# Minibinder variants against an Rrf2 family transcriptional regulator

The target was a bacterial Rrf2 family transcriptional regulator.

Target sequence: MKLSTRSRYGTRAMLDLALNAESGPVRLKDLAQRQGVSVKYLEQIIPALKNGGFIRSIRGINGGYMLAKDMSKITLLEIILALEGPLAPVDCVDAPRLCPRSKACATHEVWRDVRAAIDGVLEAKTLAELAARHTQLNAKKKKA

Starting binder: GVERIFRRMRREGMSDEAVRYYRDLYRRMYRRYGPSDAAGAYQILRAYVDQAIRQHRRALAAQ

The two are predicted to dock like this:
Amino acid sequence: MKLSTRSRYGTRAMLDLALNAESGPVRLKDLAQRQGVSVKYLEQIIPALKNGGFIRSIRGINGGYMLAKDMSKITLLEIILALEGPLAPVDCVDAPRLCPRSKACATHEVWRDVRAAIDGVLEAKTLAELAARHTQLNAKKKKA
Amino acid sequence: GVERIFRRMRREGMSDEAVRYYRDLYRRMYRRYGPSDAAGAYQILRAYVDQAIRQHRRALAAQ
Repeated sequence: MKLSTRSRYGTRAMLDLALNAESGPVRLKDLAQRQGVSVKYLEQIIPALKNGGFIRSIRGINGGYMLAKDMSKITLLEIILALEGPLAPVDCVDAPRLCPRSKACATHEVWRDVRAAIDGVLEAKTLAELAARHTQLNAKKKKA
Repeated sequence: GVERIFRRMRREGMSDEAVRYYRDLYRRMYRRYGPSDAAGAYQILRAYVDQAIRQHRRALAAQ
């Protein structure tokens, strides 16, 4: 199992919206510049986030993107699942036909436990908590 | 509703374990969003399951 560049930048995009969209829509160009990625790359990520109901588009010359949900209710697990799909470490966790012995396989239990641990970490973090921590870290750097 | 999603997963050959995983995930989402946004929780569950089915189909096709 491997979290992709898509997950990294998709999560950063969500965080950027949490920090910057309260005063109005965020233009994709401005988001791309802050995150150091191309607009074209973000356009590939945006549909997954819209389909998951996390962001909405605002039309017009002053348009852009905003969060569509309360960021205190959005978990990191939800964002990652929308971007990557299931995080099973091996295919046999979700697809027993690929491993006919999966119900009797001791290693299957290990891989299921690994997914549960990863899910547990990701579900314990909300977008609101990430935004608050980001602000705290940047305030600490200023004062140091 | 959501039972249709779980029946679809079974038709695609996904395990009872996989169905339990997504059912438990939906229950946790529903508690967080509350009854007033049940449609939002459903939308997210559909998106997750659609991706899971696509991965499952690709894995079967690679055999």

All structures and binding changes described here were computed, not measured, and reflect how a structure prediction model rated each variant's interface.

## Step 1: Leu60

The first mutation put glutamate in place of Leu60, in the binder's third helix. The starting design had no reliable placement on the target, so the leucine's partners were unknown. The change was predicted to weaken binding, and the start remained the incumbent. The variant could not be placed either, leaving no contacts to explain the result.

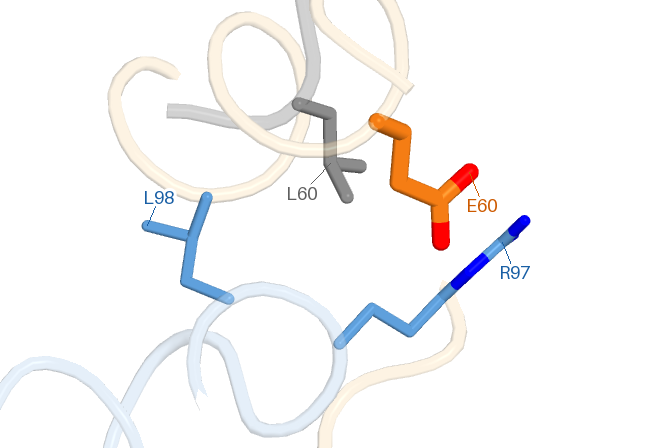
Glutamate in place of Leu60 near target Arg97 and Leu98, with the old side chain gray, the new one orange and target residues blue. Dashes in these pictures mark polar contacts in a single prediction; a bond that most other predictions lack is treated as absent in the text.

## Step 2: Glu17 and Tyr48

The binder received threonine in place of Glu17 (second helix) and leucine in place of Tyr48 (third helix), neither of which had known contacts. The pair scored below the incumbent and was dropped. Its placement was too uncertain to suggest why.

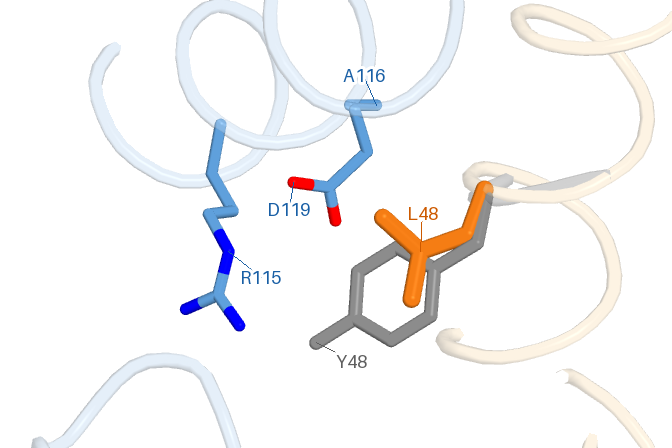
Leucine in place of Tyr48, with the old binder overlaid on the new pose, near target Arg115, Ala116 and Asp119.

## Step 3: Tyr21 and Tyr48

This step combined asparagine in place of Tyr21, in the second helix, with aspartate in place of Tyr48. Neither tyrosine had defined partners. The variant was expected to be a weaker binder and was set aside. Losing two aromatic rings may have removed packing surface, though no dependable complex was available to confirm this.

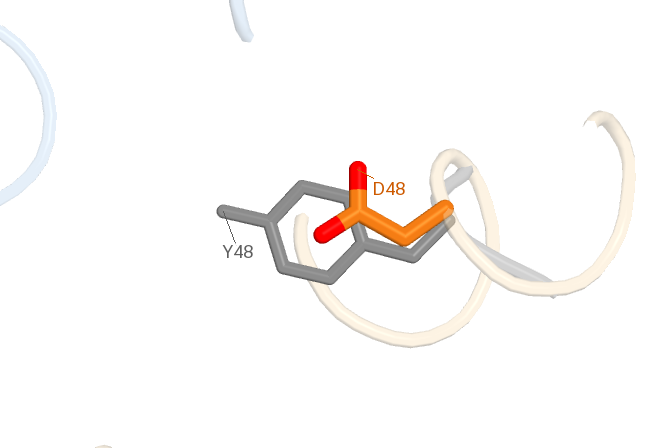
Aspartate in place of Tyr48, with the old binder overlaid on the new pose and no target residue close enough to draw.

## Step 4: Met14 and Ala52

Asparagine went in place of Met14, in a loop, and tyrosine in place of Ala52, in the third helix, again with the original contacts unknown. Predicted binding was about unchanged, and the incumbent stayed. How the binder sat on the target remained unresolved.

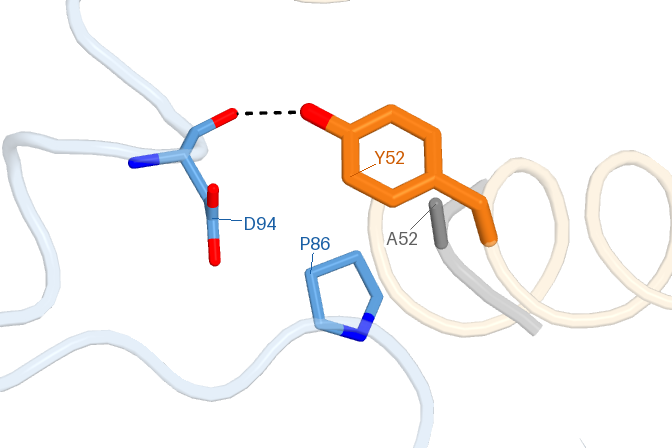
Tyrosine in place of Ala52, near target Pro86 and Asp94.

## Step 5: Tyr33

The mutation was tryptophan in place of Tyr33, a second-helix residue with no established partners. It was expected to enhance affinity, and the variant became the incumbent. The binder now had a defined position, with Trp33 resting against target Lys69 and Glu78 and hydrogen bonding to Glu78 and the Lys73 backbone. In this background, the broader ring may have helped settle the binder against those long side chains.

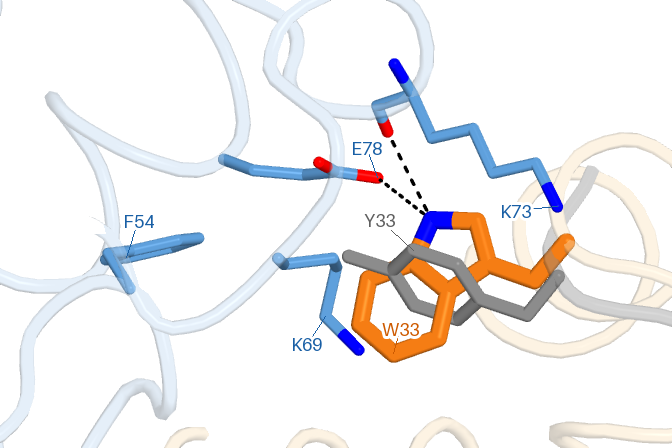
Tryptophan in place of Tyr33, with target Phe54, Lys69, Lys73 and Glu78.

## Step 6: Tyr21 and Arg32

The second helix took tryptophan in place of Tyr21 and lysine in place of Arg32. Tyr21 had lain against target Arg115 and Asp119, hydrogen bonding to the latter. Arg32 had formed salt bridges with target Glu78 and Glu123, touched Thr75 and hydrogen bonded to the Lys73 backbone.

The pair was predicted to weaken binding greatly and was rejected. The variant had no clear placement. Lysine probably could not serve as many partners as arginine's branched tip, although either mutation could have been responsible.

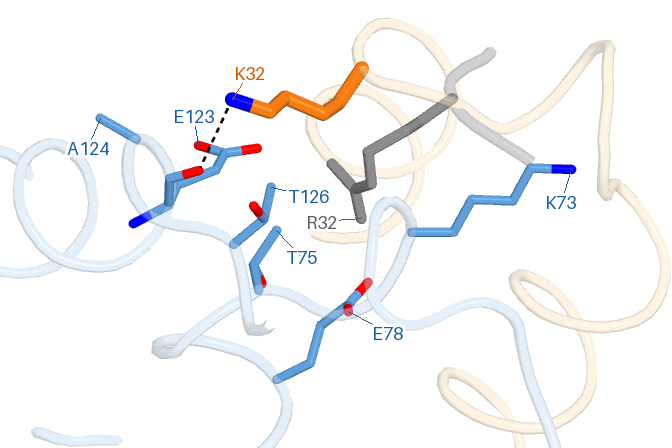
Lysine in place of Arg32, with target Lys73, Thr75, Glu78 and Glu123.

## Step 7: Glu12 and Leu60

Glycine went in place of both Glu12 and Leu60. Glu12, in the first helix, had made no consistent target contact, while Leu60 had leaned on target Arg97 and Leu98. The variant scored below the incumbent and was not kept. Its position became uncertain, perhaps because glycine removed the leucine's packing or loosened the helices.

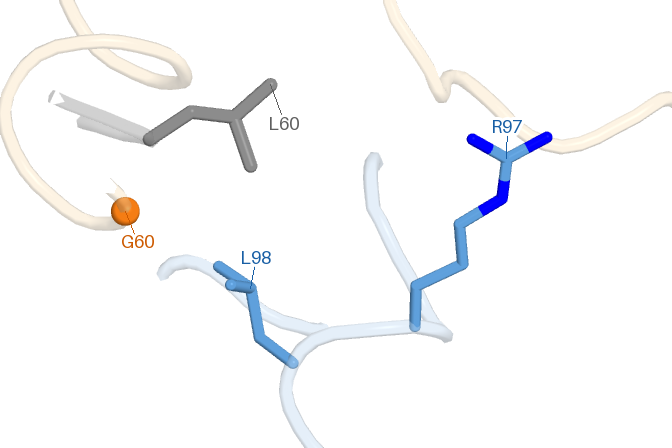
Glycine in place of Leu60, beside target Arg97 and Leu98.

## Step 8: Trp33

Alanine was tried in place of Trp33, which had engaged target Lys69, Glu78 and the Lys73 backbone. This was expected to reduce affinity, so tryptophan stayed. No reliable complex emerged. A methyl group presumably offered neither the ring's packing nor a polar interaction to make up for it.

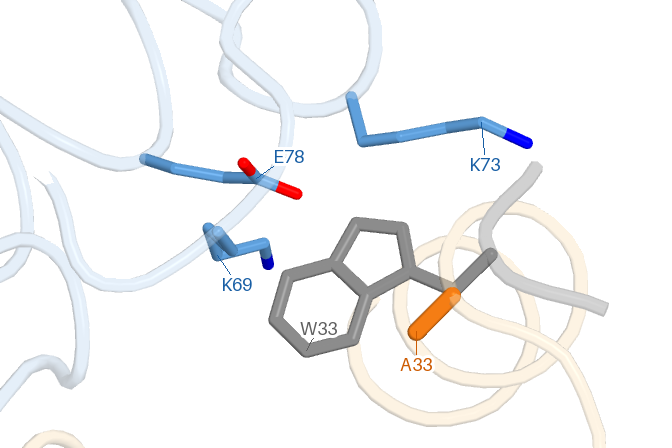
Alanine in place of Trp33, with target Lys69, Lys73 and Glu78.

## Step 9: Trp33

Next came arginine in place of Trp33, at the same patch of target Lys69, Lys73 and Glu78. The variant was expected to be a weaker binder, and the incumbent stood. Its contacts could not be assigned, but a positive charge may have been unwelcome between two target lysines, despite the nearby glutamate.

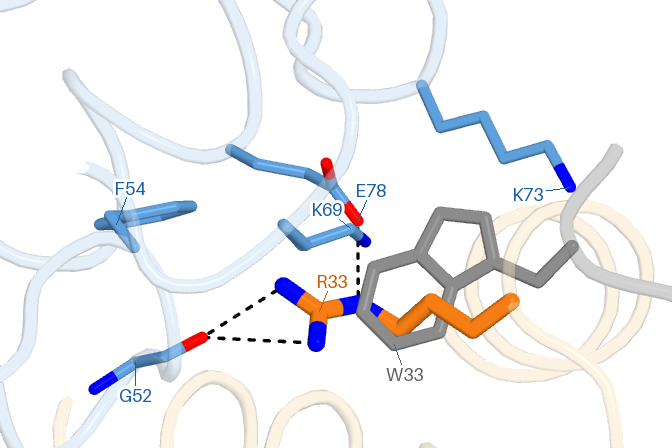
Arginine in place of Trp33, with target Phe54, Lys69, Lys73 and Glu78.

## Step 10: Arg32 and Gln55

Lysine in place of Arg32 was paired with valine in place of Gln55. Arg32 had bridged target Glu78 and Glu123, while Gln55, in the third helix, had touched target Pro86 and hydrogen bonded to the Glu84 backbone. The pair scored far below the incumbent and was discarded. The binder again lost its defined position. Two large losses sharing Lys32 suggested that the arginine mattered, though it was never changed alone.

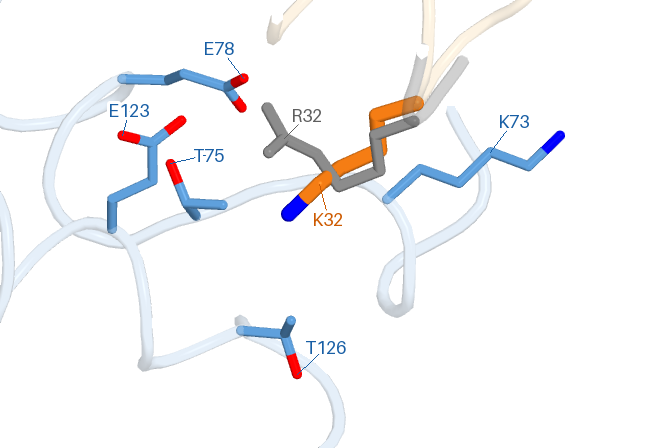
Lysine in place of Arg32, near target Lys73, Thr75, Glu78 and Glu123.

## Step 11: Ile44 and Tyr48

The third helix received alanine in place of Ile44 and isoleucine in place of Tyr48. Ile44 had pressed against target Gly52 and Phe54. Tyr48 had covered target Glu78, Leu81 and Ala82, with a hydrogen bond to the Glu78 backbone.

Together the mutations were predicted to strengthen binding greatly, and both were carried forward. Ala44 only grazed the old partners, and Ile48 kept the tyrosine's packing without its hydrogen bond. Binder Trp33 gained packing against target Phe54 and Lys73 but lost its bond to Glu78, and binder Gln43 gained a bond to the target Asn51 backbone. Less bulk may have let the helix seat better, but the two contributions could not be separated.

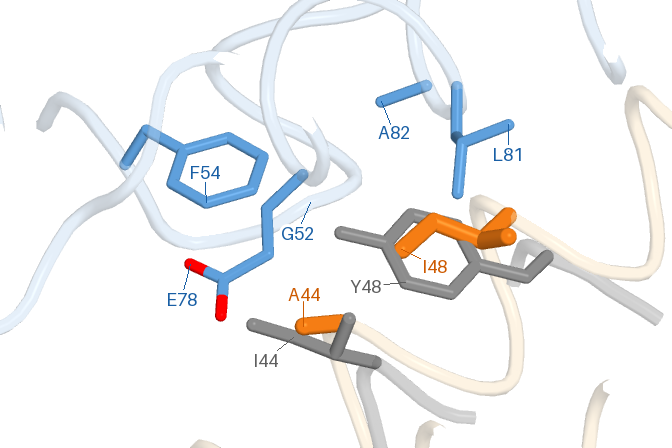
Alanine in place of Ile44 and isoleucine in place of Tyr48, with target Gly52, Phe54, Glu78, Leu81 and Ala82.

## Step 12: Met14 and Gln51

Phenylalanine went in place of Met14, which had brushed target Asp94, and arginine in place of Gln51. That third-helix glutamine had run along target Ala82 through Gly85, hydrogen bonding to the Leu83 backbone.

The variant scored about level with the incumbent and was not adopted. Phe14 lay against target Asp94, and binder Ser15 gained a backbone hydrogen bond to the same residue. Arg51 lost the glutamine's bond and approached the like charge of target Arg6. Gains and losses may have cancelled.

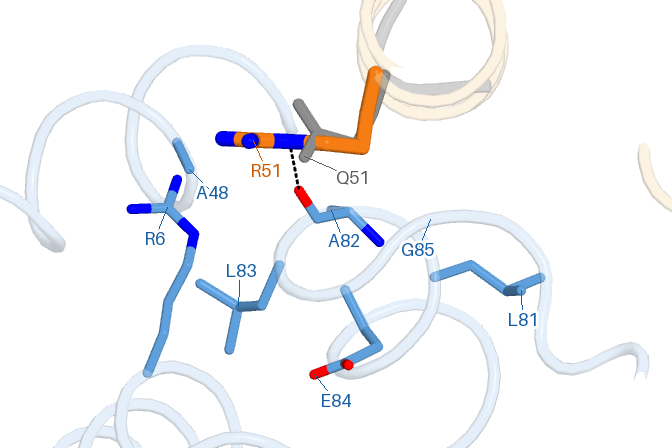
Arginine in place of Gln51, with target Arg6 and Leu81 through Gly85.

## Step 13: Trp33 and Gly40

This step put aspartate in place of Trp33 and lysine in place of Gly40. Trp33 had contacted target Phe54, Lys69, Lys73 and Glu78, while Gly40, in the third helix, had just reached Lys69.

Affinity was expected to stay about the same, and the incumbent was retained. Asp33 formed a salt bridge with target Lys69, while Lys40 touched that residue and hydrogen bonded to the target Ala68 backbone. Binder Asp37 also paired with target Lys73. These polar contacts plausibly offset the lost ring.

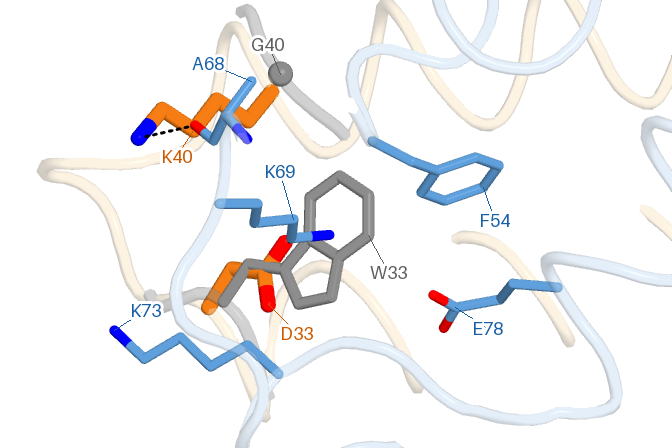
Aspartate in place of Trp33 and lysine in place of Gly40, with target Phe54, Ala68, Lys69, Lys73 and Glu78.

## Step 14: Tyr21

Aspartate was put in place of Tyr21, whose ring had met target Arg115 and Asp119. The mutation was expected to reduce affinity sharply and was dropped. The binder could no longer be placed reliably. Aspartate probably gave up the ring's packing and hydrogen bond while bringing a negative charge toward target Asp119.

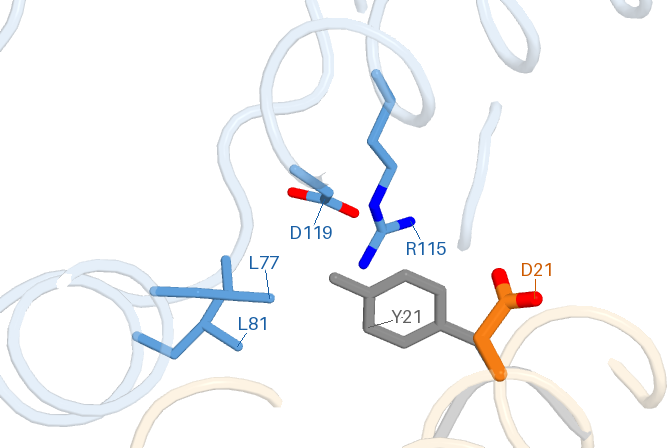
Aspartate in place of Tyr21, with the variant overlaid on the earlier pose, near target Leu77, Leu81, Arg115 and Asp119.

## Step 15: Gly40 and Gln51

The binder took glutamate in place of Gly40, which had skimmed target Lys69, and histidine in place of Gln51, which had followed target Ala82 through Gly85. The result was expected to be a much weaker binder and was not kept.

His51 hydrogen bonded to the target backbone at Ala82 and Gly85, while Glu40 hardly touched Lys69. Binder Asp37 lost its salt bridge to target Lys69, and binder Gln43 lost its hold on target Asn51 and Gly52. Those losses may have contributed, though the contacts did not clearly explain so large a drop.

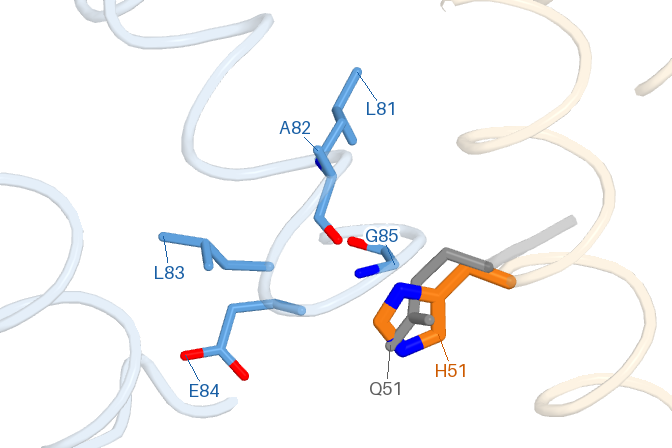
Histidine in place of Gln51, beside target Leu81 through Gly85.

## Step 16: Gln43 and Gln51

Glutamate in place of Gln43 accompanied asparagine in place of Gln51, both in the third helix. Gln43 had hydrogen bonded to the target Asn51 backbone and touched Gly52 and Gly53, and Gln51 had bonded to the target Leu83 backbone.

The pair was predicted to weaken binding, leaving the incumbent in place. Glu43 kept only a glancing contact with target Asn51, while the binder's new asparagine bonded to the backbone of target Leu81 and Ala82. Glutamate lacks glutamine's hydrogen bond donor, which may explain part of the loss.

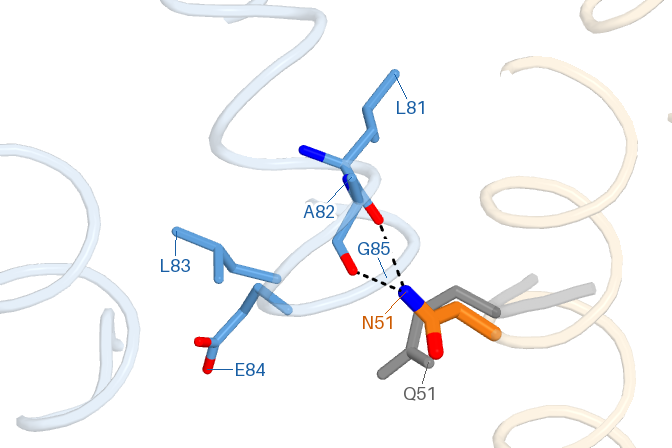
Asparagine in place of Gln51, beside target Leu81 through Gly85.

## Step 17: Tyr21 and Leu25

The second helix received alanine in place of Tyr21 and valine in place of Leu25. Tyr21 had engaged target Arg115 and Asp119, and Leu25 had touched target Leu81. The variant scored far below the incumbent and was set aside. It had no settled position. The missing tyrosine was the likelier cause, given step 14, although valine's poorer fit in helices could have contributed.

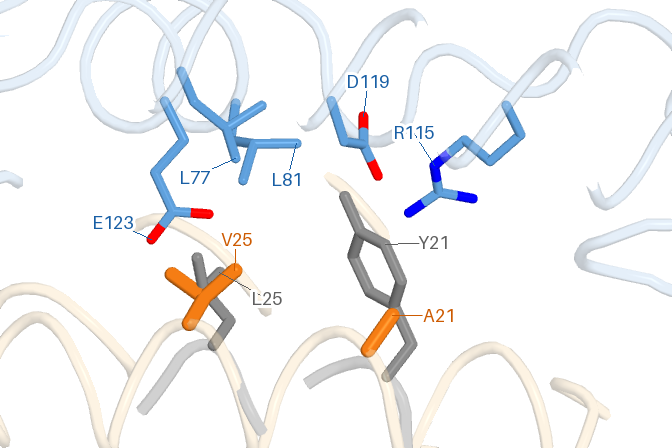
Alanine in place of Tyr21 and valine in place of Leu25, with target Leu77, Leu81, Arg115, Asp119 and Glu123.

## Step 18: Ala44

Lysine went in place of Ala44, which had lightly touched target Gly52 and Phe54. This was predicted to weaken binding greatly, so alanine stayed. Lys44 lay against target Phe54 and Glu78, while binder Trp33 lost its contact with Phe54. The long, charged side chain probably crowded a site better suited to a small one.

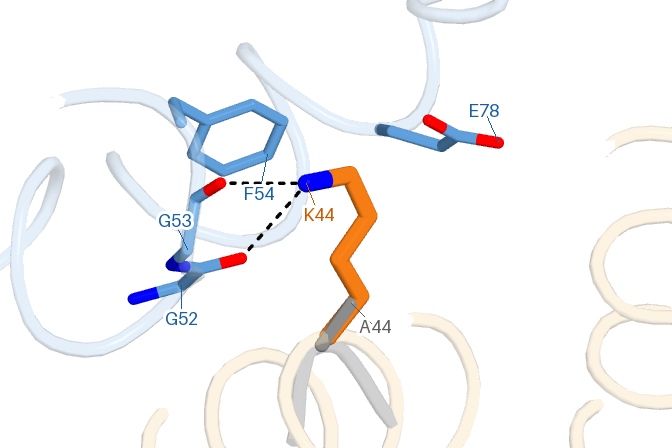
Lysine in place of Ala44, with target Gly52, Gly53, Phe54 and Glu78.

## Step 19: Trp33 and Ile48

Tyrosine was put in place of Trp33 and phenylalanine in place of Ile48. Trp33 had contacted target Phe54, Lys69, Lys73 and Glu78, and Ile48 had rested on target Glu78, Leu81 and Ala82.

The pair was expected to enhance affinity greatly, and the variant became the incumbent. Phe48 kept the isoleucine's partners and also reached target Phe54. Tyr33 no longer touched Phe54, but lay against target Lys69, Lys73 and Glu78, hydrogen bonding to Glu78 and, through its own backbone, to Lys73. Binder Gln51 gained bonds to the target backbone at Ala82 and Gly85. The rings may have complemented each other, one covering the nonpolar patch and the other its polar edge, but neither mutation was tested alone.

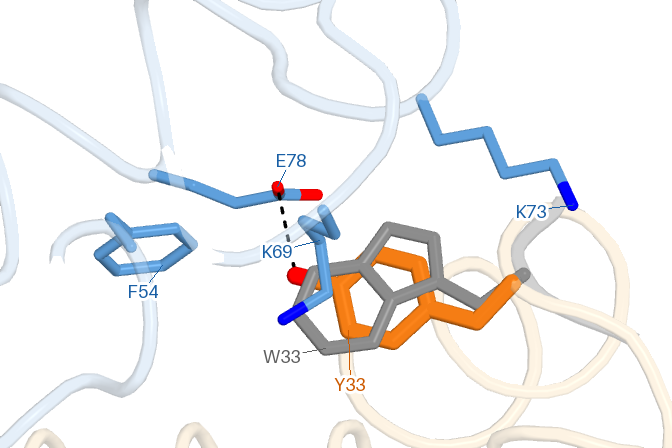
Tyrosine in place of Trp33, with target Phe54, Lys69, Lys73 and Glu78.

## Final design

The step 19 variant ranked best overall and scored far above the start. With position 33 back to tyrosine, it differed only by alanine in place of Ile44 and phenylalanine in place of Tyr48, and its interface was predicted with confidence.

Final binder: GVERIFRRMRREGMSDEAVRYYRDLYRRMYRRYGPSDAAGAYQALRAFVDQAIRQHRRALAAQ

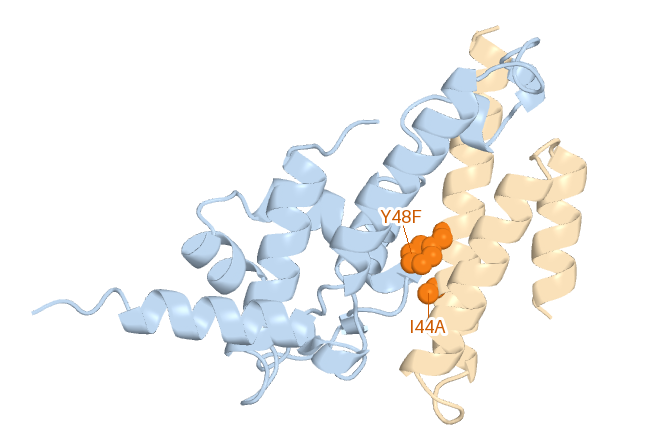
The whole final complex, with the target pale blue, the binder pale orange and the side chains that differ from the start as orange spheres.

## What this target wanted from a binder

The predictions favored an interface carried by the binder's second and third helices. In the third, they preferred a nonpolar side chain at position 48 together with a small one at 44. The best design set Phe48 against target Phe54, Glu78, Leu81 and Ala82, with binder Gln43 and Gln51 offering neutral amides to the nearby target backbone.

In the second helix, they favored Tyr21 against target Arg115 and Asp119, and probably Arg32 between target Glu78 and Glu123. Position 33 depended on its surroundings. Tryptophan ranked above tyrosine in the starting design, tyrosine served alongside Ala44 and Phe48, and aspartate was tolerated together with binder Lys40.

The predictions disfavored replacing Tyr21, putting alanine or arginine at 33, and putting lysine at 44. Lysine at 32, glutamate at 40 or 43 and glycine at 60 also appeared in lower-ranked variants, though only with other mutations, while glutamate at 60 lowered the ranking on its own.